A nanobody against a cupin type-1 domain from Acidobacteriota

The binder covers a proline-rich loop near the target's N terminus and the neighbouring strands, which offer aromatic side chains and backbone for hydrogen bonding. The target is a cupin type-1 domain-containing protein from Acidobacteriota, possibly one domain of it, and the binder is a 122-residue nanobody. All structures and binding outcomes here are computed, and none has been measured.

Target sequence: MPCGEQASTPPPGATPGGITHDSQTEGYVIVSGSGTLITGGHIVNGTSSAADSAVTKELNGPSCSGLIAGNDVVKRAVKTGDIIIIPAGVPHGWTDITDHVDYLSLRPSDHVLQAGYVHPAISKR

Starting binder: QVQLVESGGGLVQAGGSLRLSCAASGSTSRIKSMGWYRQAPGKQRELVAVINSDGKTYYADSVEGRSTISSDNAKNTVYLQLSSLKPEDTAVYYCNAAVRLSAGHDPFADYWGQGTQVTVSS

Computed backbone of the complex, before any changes:
């Protein structure tokens, strides 16, 4: 399924490797390594995540991956200890990873406090 | 890690043609897209063409109608055929791959080749 802006001729400054999550805010906590995090803008010529995939159902929700473009794109070098909040709907991706980057992705949800909720990892007991 | 090796650059007369190749090695199963960017002296690197793993292609306005990006997925190699070359096309051409950071659905990272020089003389 196509998503984001569709353009036969994307802007020359568009960068590859972007993704948005429609309903999932993430908090990245950088635990080792370094790289440049790209955030902001909008997705151009995107492809939607598969609705029936485990990643969509359990981790990211509906997502769109494609080129990142726009005047409001931010590229920021990160290092251990940095915390970055990426709101739902904000494109993001990485560049300039010379060796590695390890991070935790915290995924707040208002659904975990509803009665009867059991996290999928616990339900497999 | 993905390594990208470009080839096919060189000196060509205006109006001529070149075919650039980029071979990917390493963790190639995680490649979402490959593409070509170029950087002329004193300018920012700019998109030329992109091909996604689903086969869809995209071109910058400056090369629309004069370029074709294609892939050989069995070889993890992409090609950029440039024709009707102009002196303005003189630049270092870089191969790019957007690669998933893990087997999951993480954001992607850009990997770049070392570049191949294309010089168009009049």
């Amino acid at each position: 399924m196509p998503c984001g802006e569709q353009a036969s001729t994307p802007p020359p400054g568009a960068t590859p490797g972007g993704i948005t999550h429609d309903s999932q805010t993430e908090g990245y906590v950088i635990v080792s390594g370094s790289g440049t995090l790209i955030t902001g803008g909008h997705i151009v010529n995107g492809t939607s995540s598969a609705a029936d995939s485990a990643v969509t159902k359990e981790l990211n929700g509906p997502s769109c991956s494609g080129l990142i473009a726009g005047n409001d794109v931010v590229k920021r070098a990160v290092k251990t200890g940095d915390i970055i909040i990426i709101p739902a709907g904000v494109p993001h991706g990485w560049t300039d990873i010379t060796d590695h980057v390890d991070y935790l992705s915290l995924r707040p949800s208002d659904h975990v406090l509803q009665a009867g909720y059991v996290h999928p990892a616990i339900s497999k007991r | 890690q993905v390594q990208l090796v470009e080839s096919g650059g060189g000196l060509v007369q205006a109006g001529g043609s070149l075919r650039l190749s980029c071979a990917a090695s390493g963790s190639t199963s995680r490649i979402k897209s490959m593409g070509w960017y170029r950087q002329a002296p004193g300018k920012q690197r700019e998109l030329v063409a992109v091909i996604n793993s689903d086969g869809k292609t995209y071109y910058a306005d400056s090369v629309e109608g004069r370029s074709t990006i294609s892939s050989d997925n069995a070889k993890n190699t992409v090609y950029l055929q440039l024709s009707s070359l102009k002196p303005e096309d003189t630049a270092v051409y870089y191969c790019n791959a957007a690669v998933r950071l893990s087997a999951g659905h993480d954001p992607f990272a850009d990997y770049w080749g070392q570049g191949t020089q294309v010089t168009v003389s009049s």

Numbering is sequential along each chain, with no antibody scheme. At the start, the binder's framework and CDR2 lie along the target loop from T9 to P16, while CDR3 pairs with the backbone of target W94. Each round mutates the best design so far, called the parent.

Round 1. With the starting design as the baseline, Y58R in CDR2 sharply lowers predicted affinity. The tyrosine packs against target P10 and N45, whereas the arginine variant has no reliable pose. A flexible, charged chain is probably a poor substitute for a ring resting on proline.

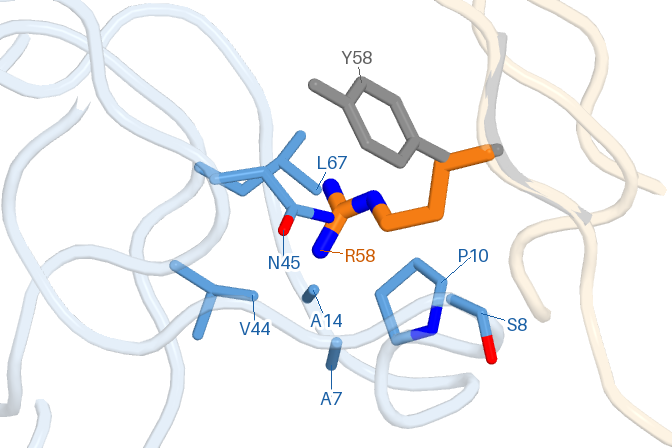
Y58R laid onto the earlier design's pose near target P10 and N45, with the old side chain gray, the new one orange and target residues blue. These views use one predicted model apiece and draw its polar contacts as dashes; the discussion ignores those that don't recur across predictions.

Round 2. The mutation is A109T in CDR3, and the predicted outcome is a steep decline. The alanine sits against target W94, and with threonine the complex cannot be placed with confidence. There may be no room here for a branched side chain.

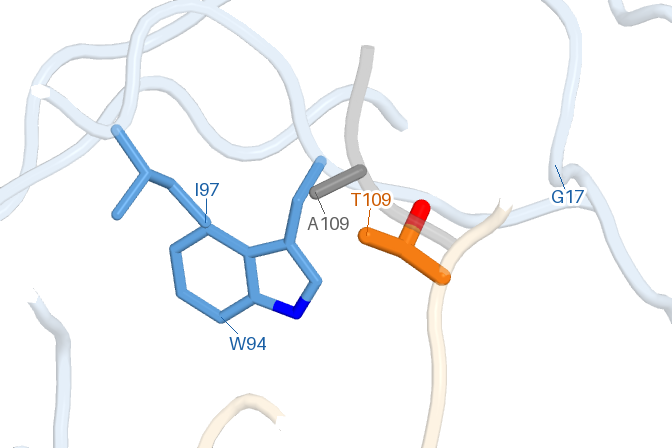
A109T with target G17, W94 and I97.

Round 3. The modelled affinity of the variant with Y58E in CDR2 and D110K in CDR3 comes out far behind the parent's. No dependable pose remains. Y58 loses its ring again, and lysine replaces an aspartate lying against target P16 and T95, so either mutation could be responsible.

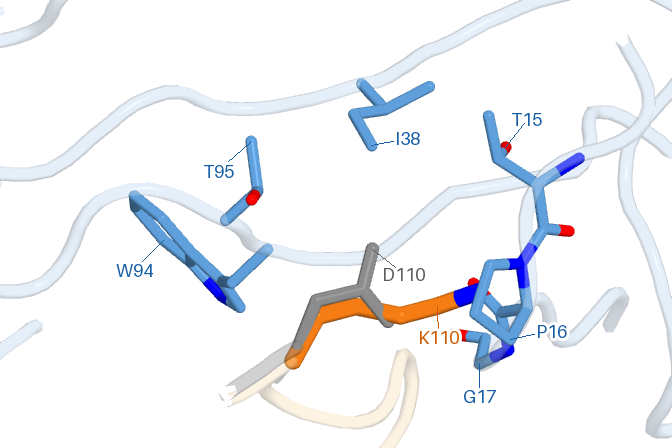
D110K laid onto the earlier design's pose, with target P16, I38, W94 and T95.

Round 4. Against the parent, K32L in CDR1 with D106N in CDR3 greatly lowers predicted affinity. K32 only grazes target S65, and D106 target Y103, yet the variant has no trustworthy pose. Such light contacts do not explain the loss.

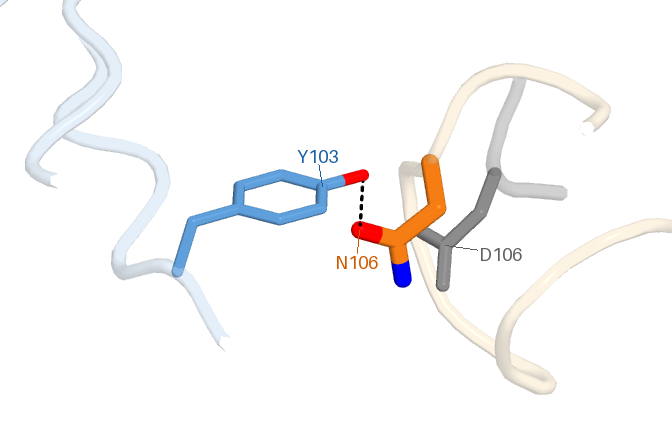
D106N beside target Y103.

Round 5. CDR3 takes D110F, and predicted binding improves. The phenylalanine keeps the aspartate's packing on target P16 and T95 and its backbone pairing with W94. It adds packing on T15 and I38 and a hydrogen bond from its backbone to T95. This largely nonpolar patch appears to suit a ring better than a charge. F110 is carried forward.

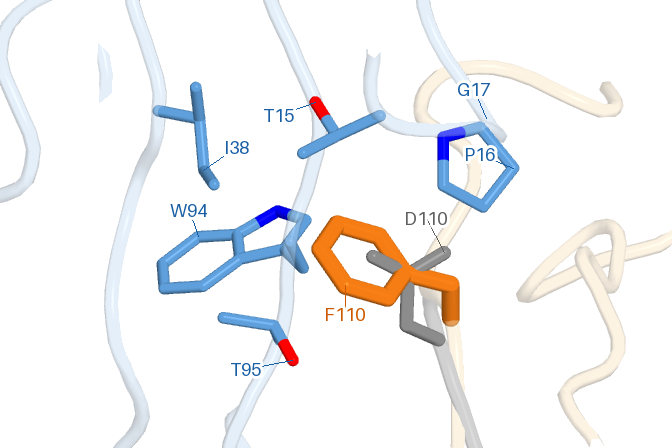
D110F among target T15, P16, I38, W94 and T95.

Round 6. The variant with K32N in CDR1 and N52R in CDR2 comes out ahead in computed affinity. Position 32 gives up faint contacts with target T47 and S65. Where N52 had no lasting contact, arginine reaches across to hydrogen-bond with T47 and the backbone of N45. Those bonds are the likelier cause, though the mutations are not tested apart. Both stay.

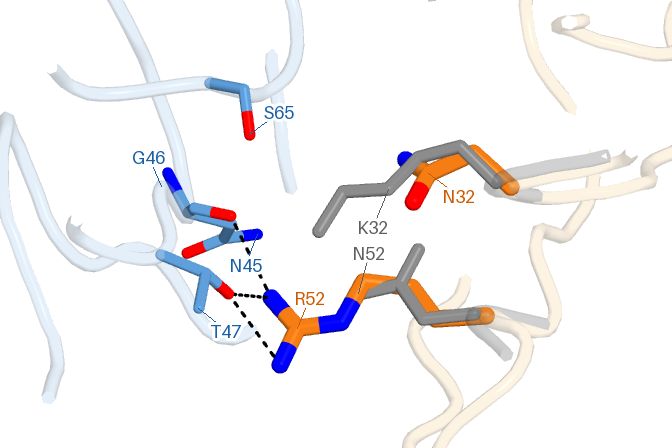
N52R and K32N with target N45, G46, T47 and S65.

Round 7. Relative to the parent, P107D in CDR3 raises predicted affinity. The proline simply packs on target W94, while the aspartate keeps that contact and hydrogen-bonds to Y28, W94 and Y103. These aromatic residues all carry hydrogen-bond donors, which plausibly makes the site a good fit for a carboxylate. D107 joins the parent.

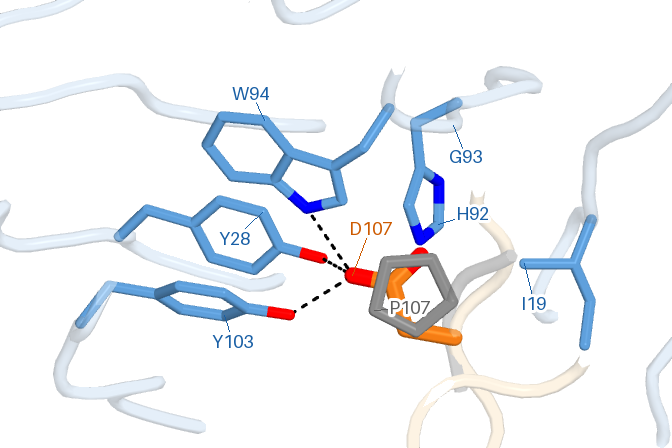
P107D with target Y28, H92, W94 and Y103.

Round 8. The mutations are S33N in CDR1 and N96T and Y111F in CDR3, and predicted binding declines. Positions 33 and 111 still just brush target P16 and I97, respectively, but T96 loses most of the asparagine's packing on P16. Binder L47 also leaves target L67, although D61 gains a hydrogen bond to target T9. Looser packing may account for the result.

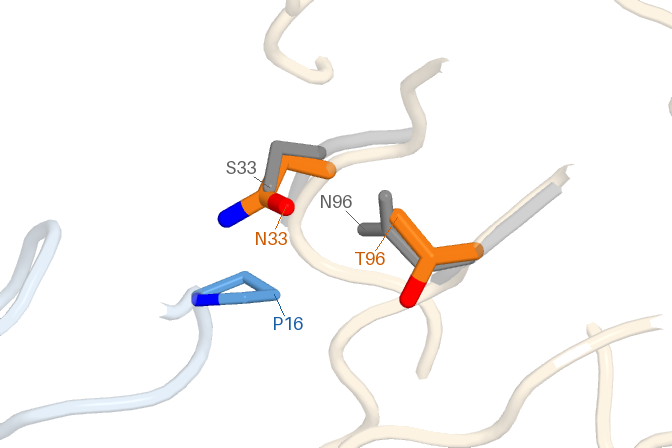
N96T and S33N beside target P16.

Round 9. Combining R52K in CDR2 with N96G and L101Y in CDR3 puts modelled affinity far behind the parent's. Lysine preserves the arginine's hydrogen bonds, but glycine loses contact with target P16. Y101 moves off target W94 onto I97, V101 and Y103, bonding to the V101 backbone. Binder A109 also loses W94, and F110 loses T15 and I38, suggesting that the new contacts come at the expense of CDR3's seating.

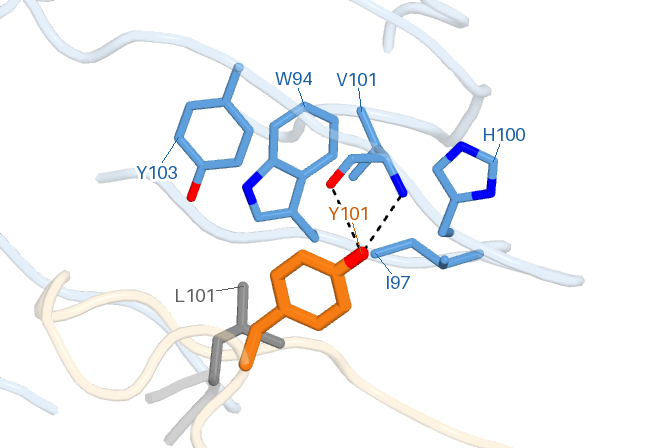
L101Y with target W94, I97, V101 and Y103.

Round 10. From the same parent, Y59F in CDR2 with D107H and A109L in CDR3 lowers predicted affinity steeply. No convincing pose emerges. Y59 only skims target S8 to P10, so the likelier causes are the loss of D107's hydrogen-bonding carboxylate and the added bulk at 109, against target W94.

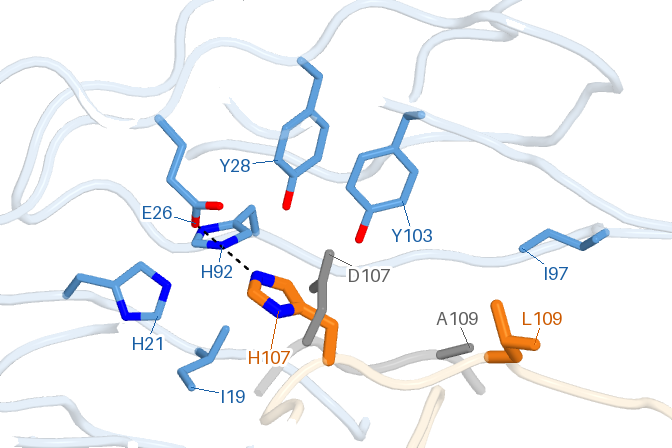
D107H and A109L with target E26, Y28, H92, I97 and Y103.

Round 11. Y58S in CDR2 is joined by L101F and F110W in CDR3, and the computed outcome is a decline. Serine still touches target P10 and hydrogen-bonds to N45, but loses L67. F101 extends from target W94 to I97, V101 and Y103, and W110 adds bonds to the P16 and G17 backbone. Meanwhile, binder A98 loses target P16 and A109 loses W94. The larger rings may displace their neighbours, though no mutation is isolated.

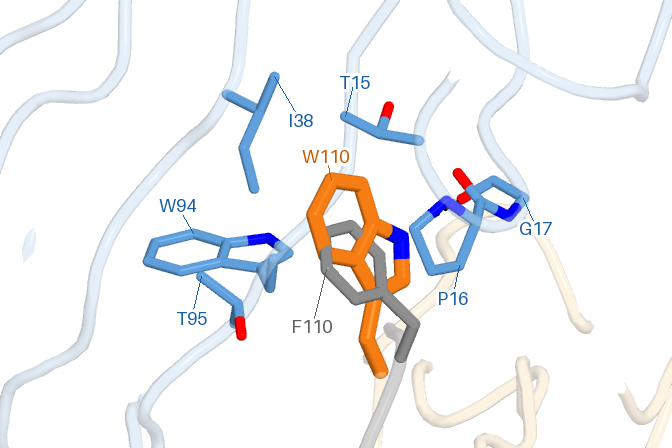
F110W among target T15, P16, G17, I38, W94 and T95.

Round 12. The variant with V99A, G104L and H105S, all in CDR3, comes out ahead in predicted affinity. Position 99 has no stable contact either way, 104 loses a faint one with target L59, and 105 shifts its light touch from target R107 to Y103. Nearby, binder L101 gains packing on target Y103 and D107 on Y28, while F108 loses S65. The benefit may be indirect, through the loop's shape. All three are kept.

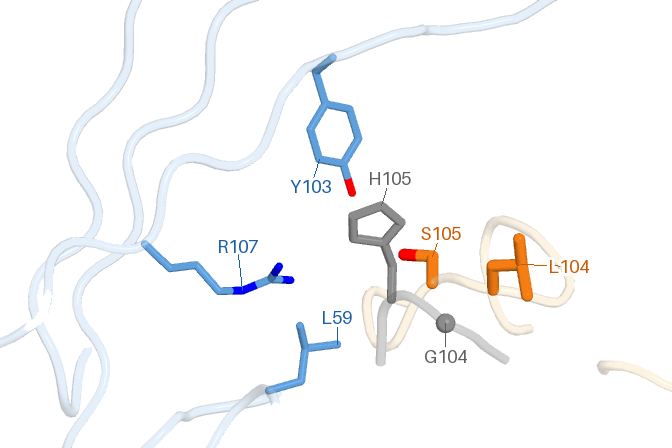
H105S and G104L with target L59, Y103 and R107.

Round 13. Measured against this new parent in the model, Y58L in CDR2 greatly lowers predicted affinity. Leucine holds target P10 but not N45. Framework residues E46 and L47 lose their contacts with target P12, including a backbone hydrogen bond. Hydrophobicity alone seems insufficient at 58, where tyrosine may help position the target's loop.

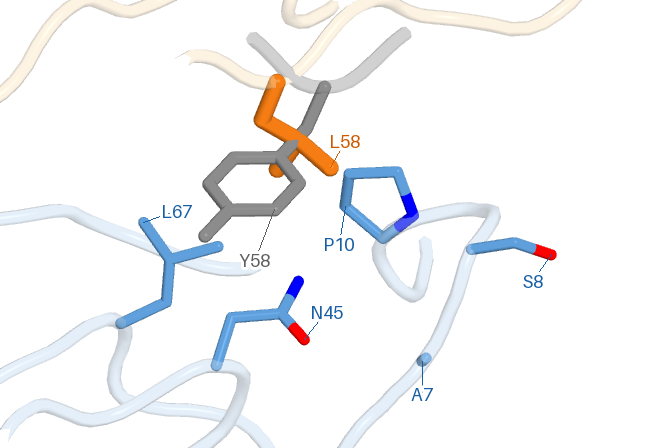
Y58L with target P10, N45 and L67.

Round 14. The mutation is N96F at the base of CDR3, and predicted binding declines sharply. The ring packs on target P16, as asparagine does. However, binder E46 and L47 release target P12, while Q44 takes it up and R45 pairs with the G13 backbone. The target's loop appears to slip into a less favorable position.

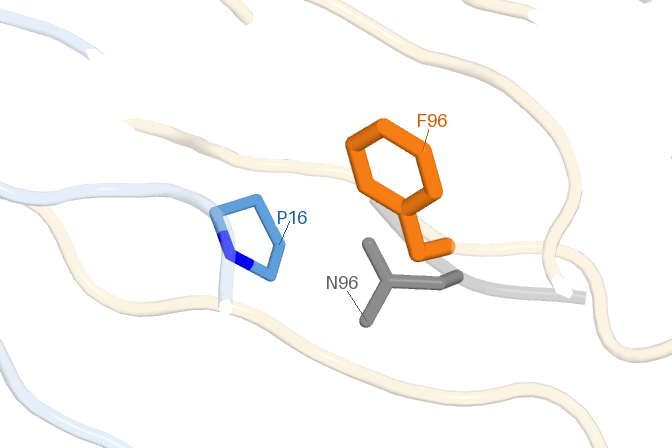
N96F beside target P16.

Round 15. With R52P and Y58F in CDR2 and L101I in CDR3, modelled affinity comes out behind. Proline forfeits the bonds to target N45 and T47, F58 trades N45 for S8, and I101 trades target V101 for W94 and I97. The framework shifts along the target's loop again, and binder Y37 loses its bond to the A14 backbone. Lost hydrogen bonds are a plausible cause, but cannot be separated from the other changes.

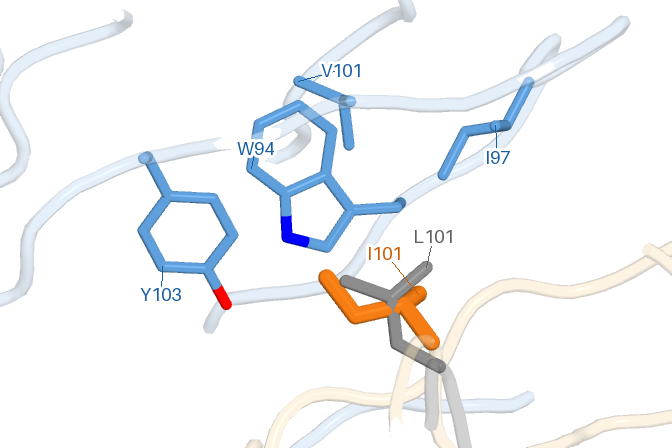
L101I with target W94, I97, V101 and Y103.

Round 16. Compared with the parent, N96Q in CDR3 lowers predicted affinity by a wide margin. Glutamine still packs on target P16, but binder A98 no longer does, and R52 loses its bond to the target N45 backbone. Even one extra methylene seems to disturb the fit.

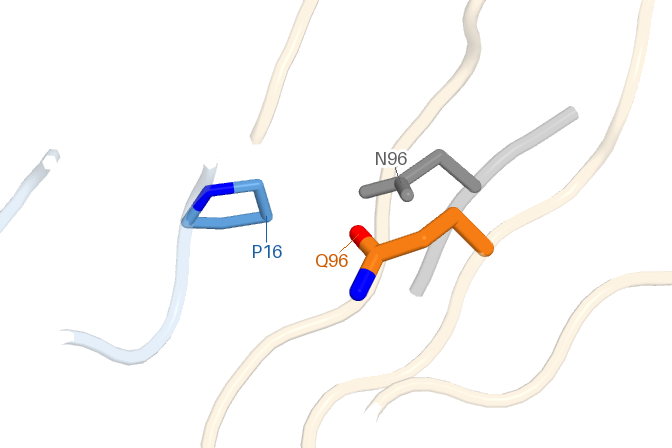
N96Q beside target P16.

Round 17. CDR3 takes N96Y and S105D, and the predicted outcome is a decline. Tyrosine retains packing on target P16, and aspartate turns a faint contact with Y103 into a hydrogen bond. Yet the framework shifts at target P12 as it does with N96F, which points toward the ring at 96 as the cause.

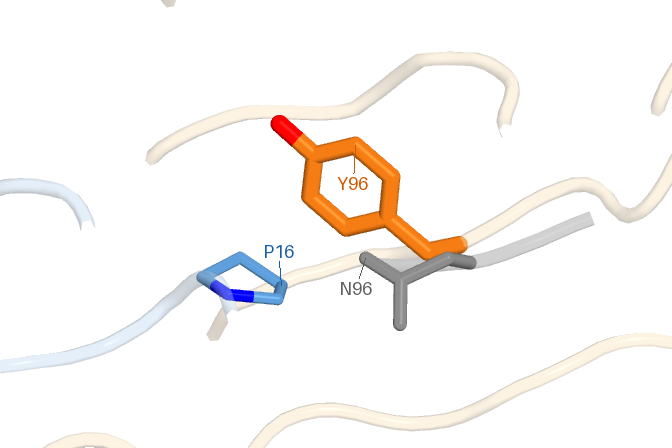
N96Y beside target P16.

The best design is the one from round 12, predicted to bind far better than the start and with a confidently modelled interface. It carries K32N, N52R, V99A, G104L, H105S, P107D and D110F.

Final binder: QVQLVESGGGLVQAGGSLRLSCAASGSTSRINSMGWYRQAPGKQRELVAVIRSDGKTYYADSVEGRSTISSDNAKNTVYLQLSSLKPEDTAVYYCNAAARLSALSDDFAFYWGQGTQVTVSS

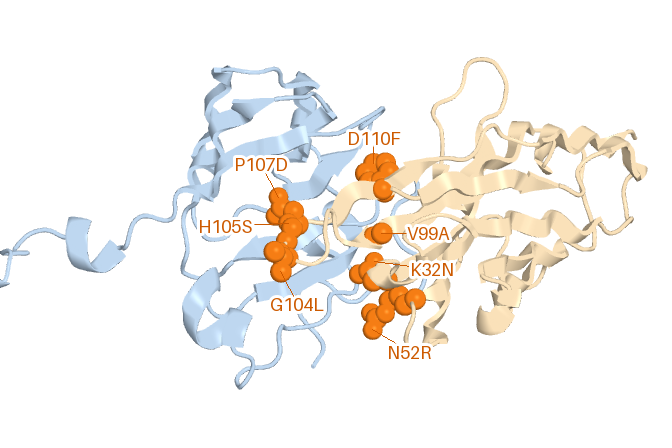
The final complex, with the target pale blue, the binder pale orange and side chains that differ from the start as orange spheres.

The predictions favor a binder that holds both the target's proline-rich loop and the strand around W94. Along the loop, they favor binder Y58 against target P10 and N45, E46 and L47 at P12, and Y37 bonded to the A14 backbone. Asparagine at binder 96, against target P16, outperforms every variant with a smaller or larger residue there. A long hydrogen-bond donor such as arginine at binder 52 reaches target N45 and T47.

At the strand, binder positions 108 and 110 pair with the backbone of target W94. The best-supported gains are phenylalanine at 110, on target T15, P16, I38 and T95, and aspartate at 107, bonded to target Y28, H92, W94 and Y103 despite the like charge of nearby E26. Binder A109 is best left small. Leucine at 101, on target V101 and Y103, is also favored, though its alternatives appear only in combinations.

The predictions argue against replacing binder Y58 or N96, enlarging A109, or adding contacts at the cost of the hold on target P12 and W94.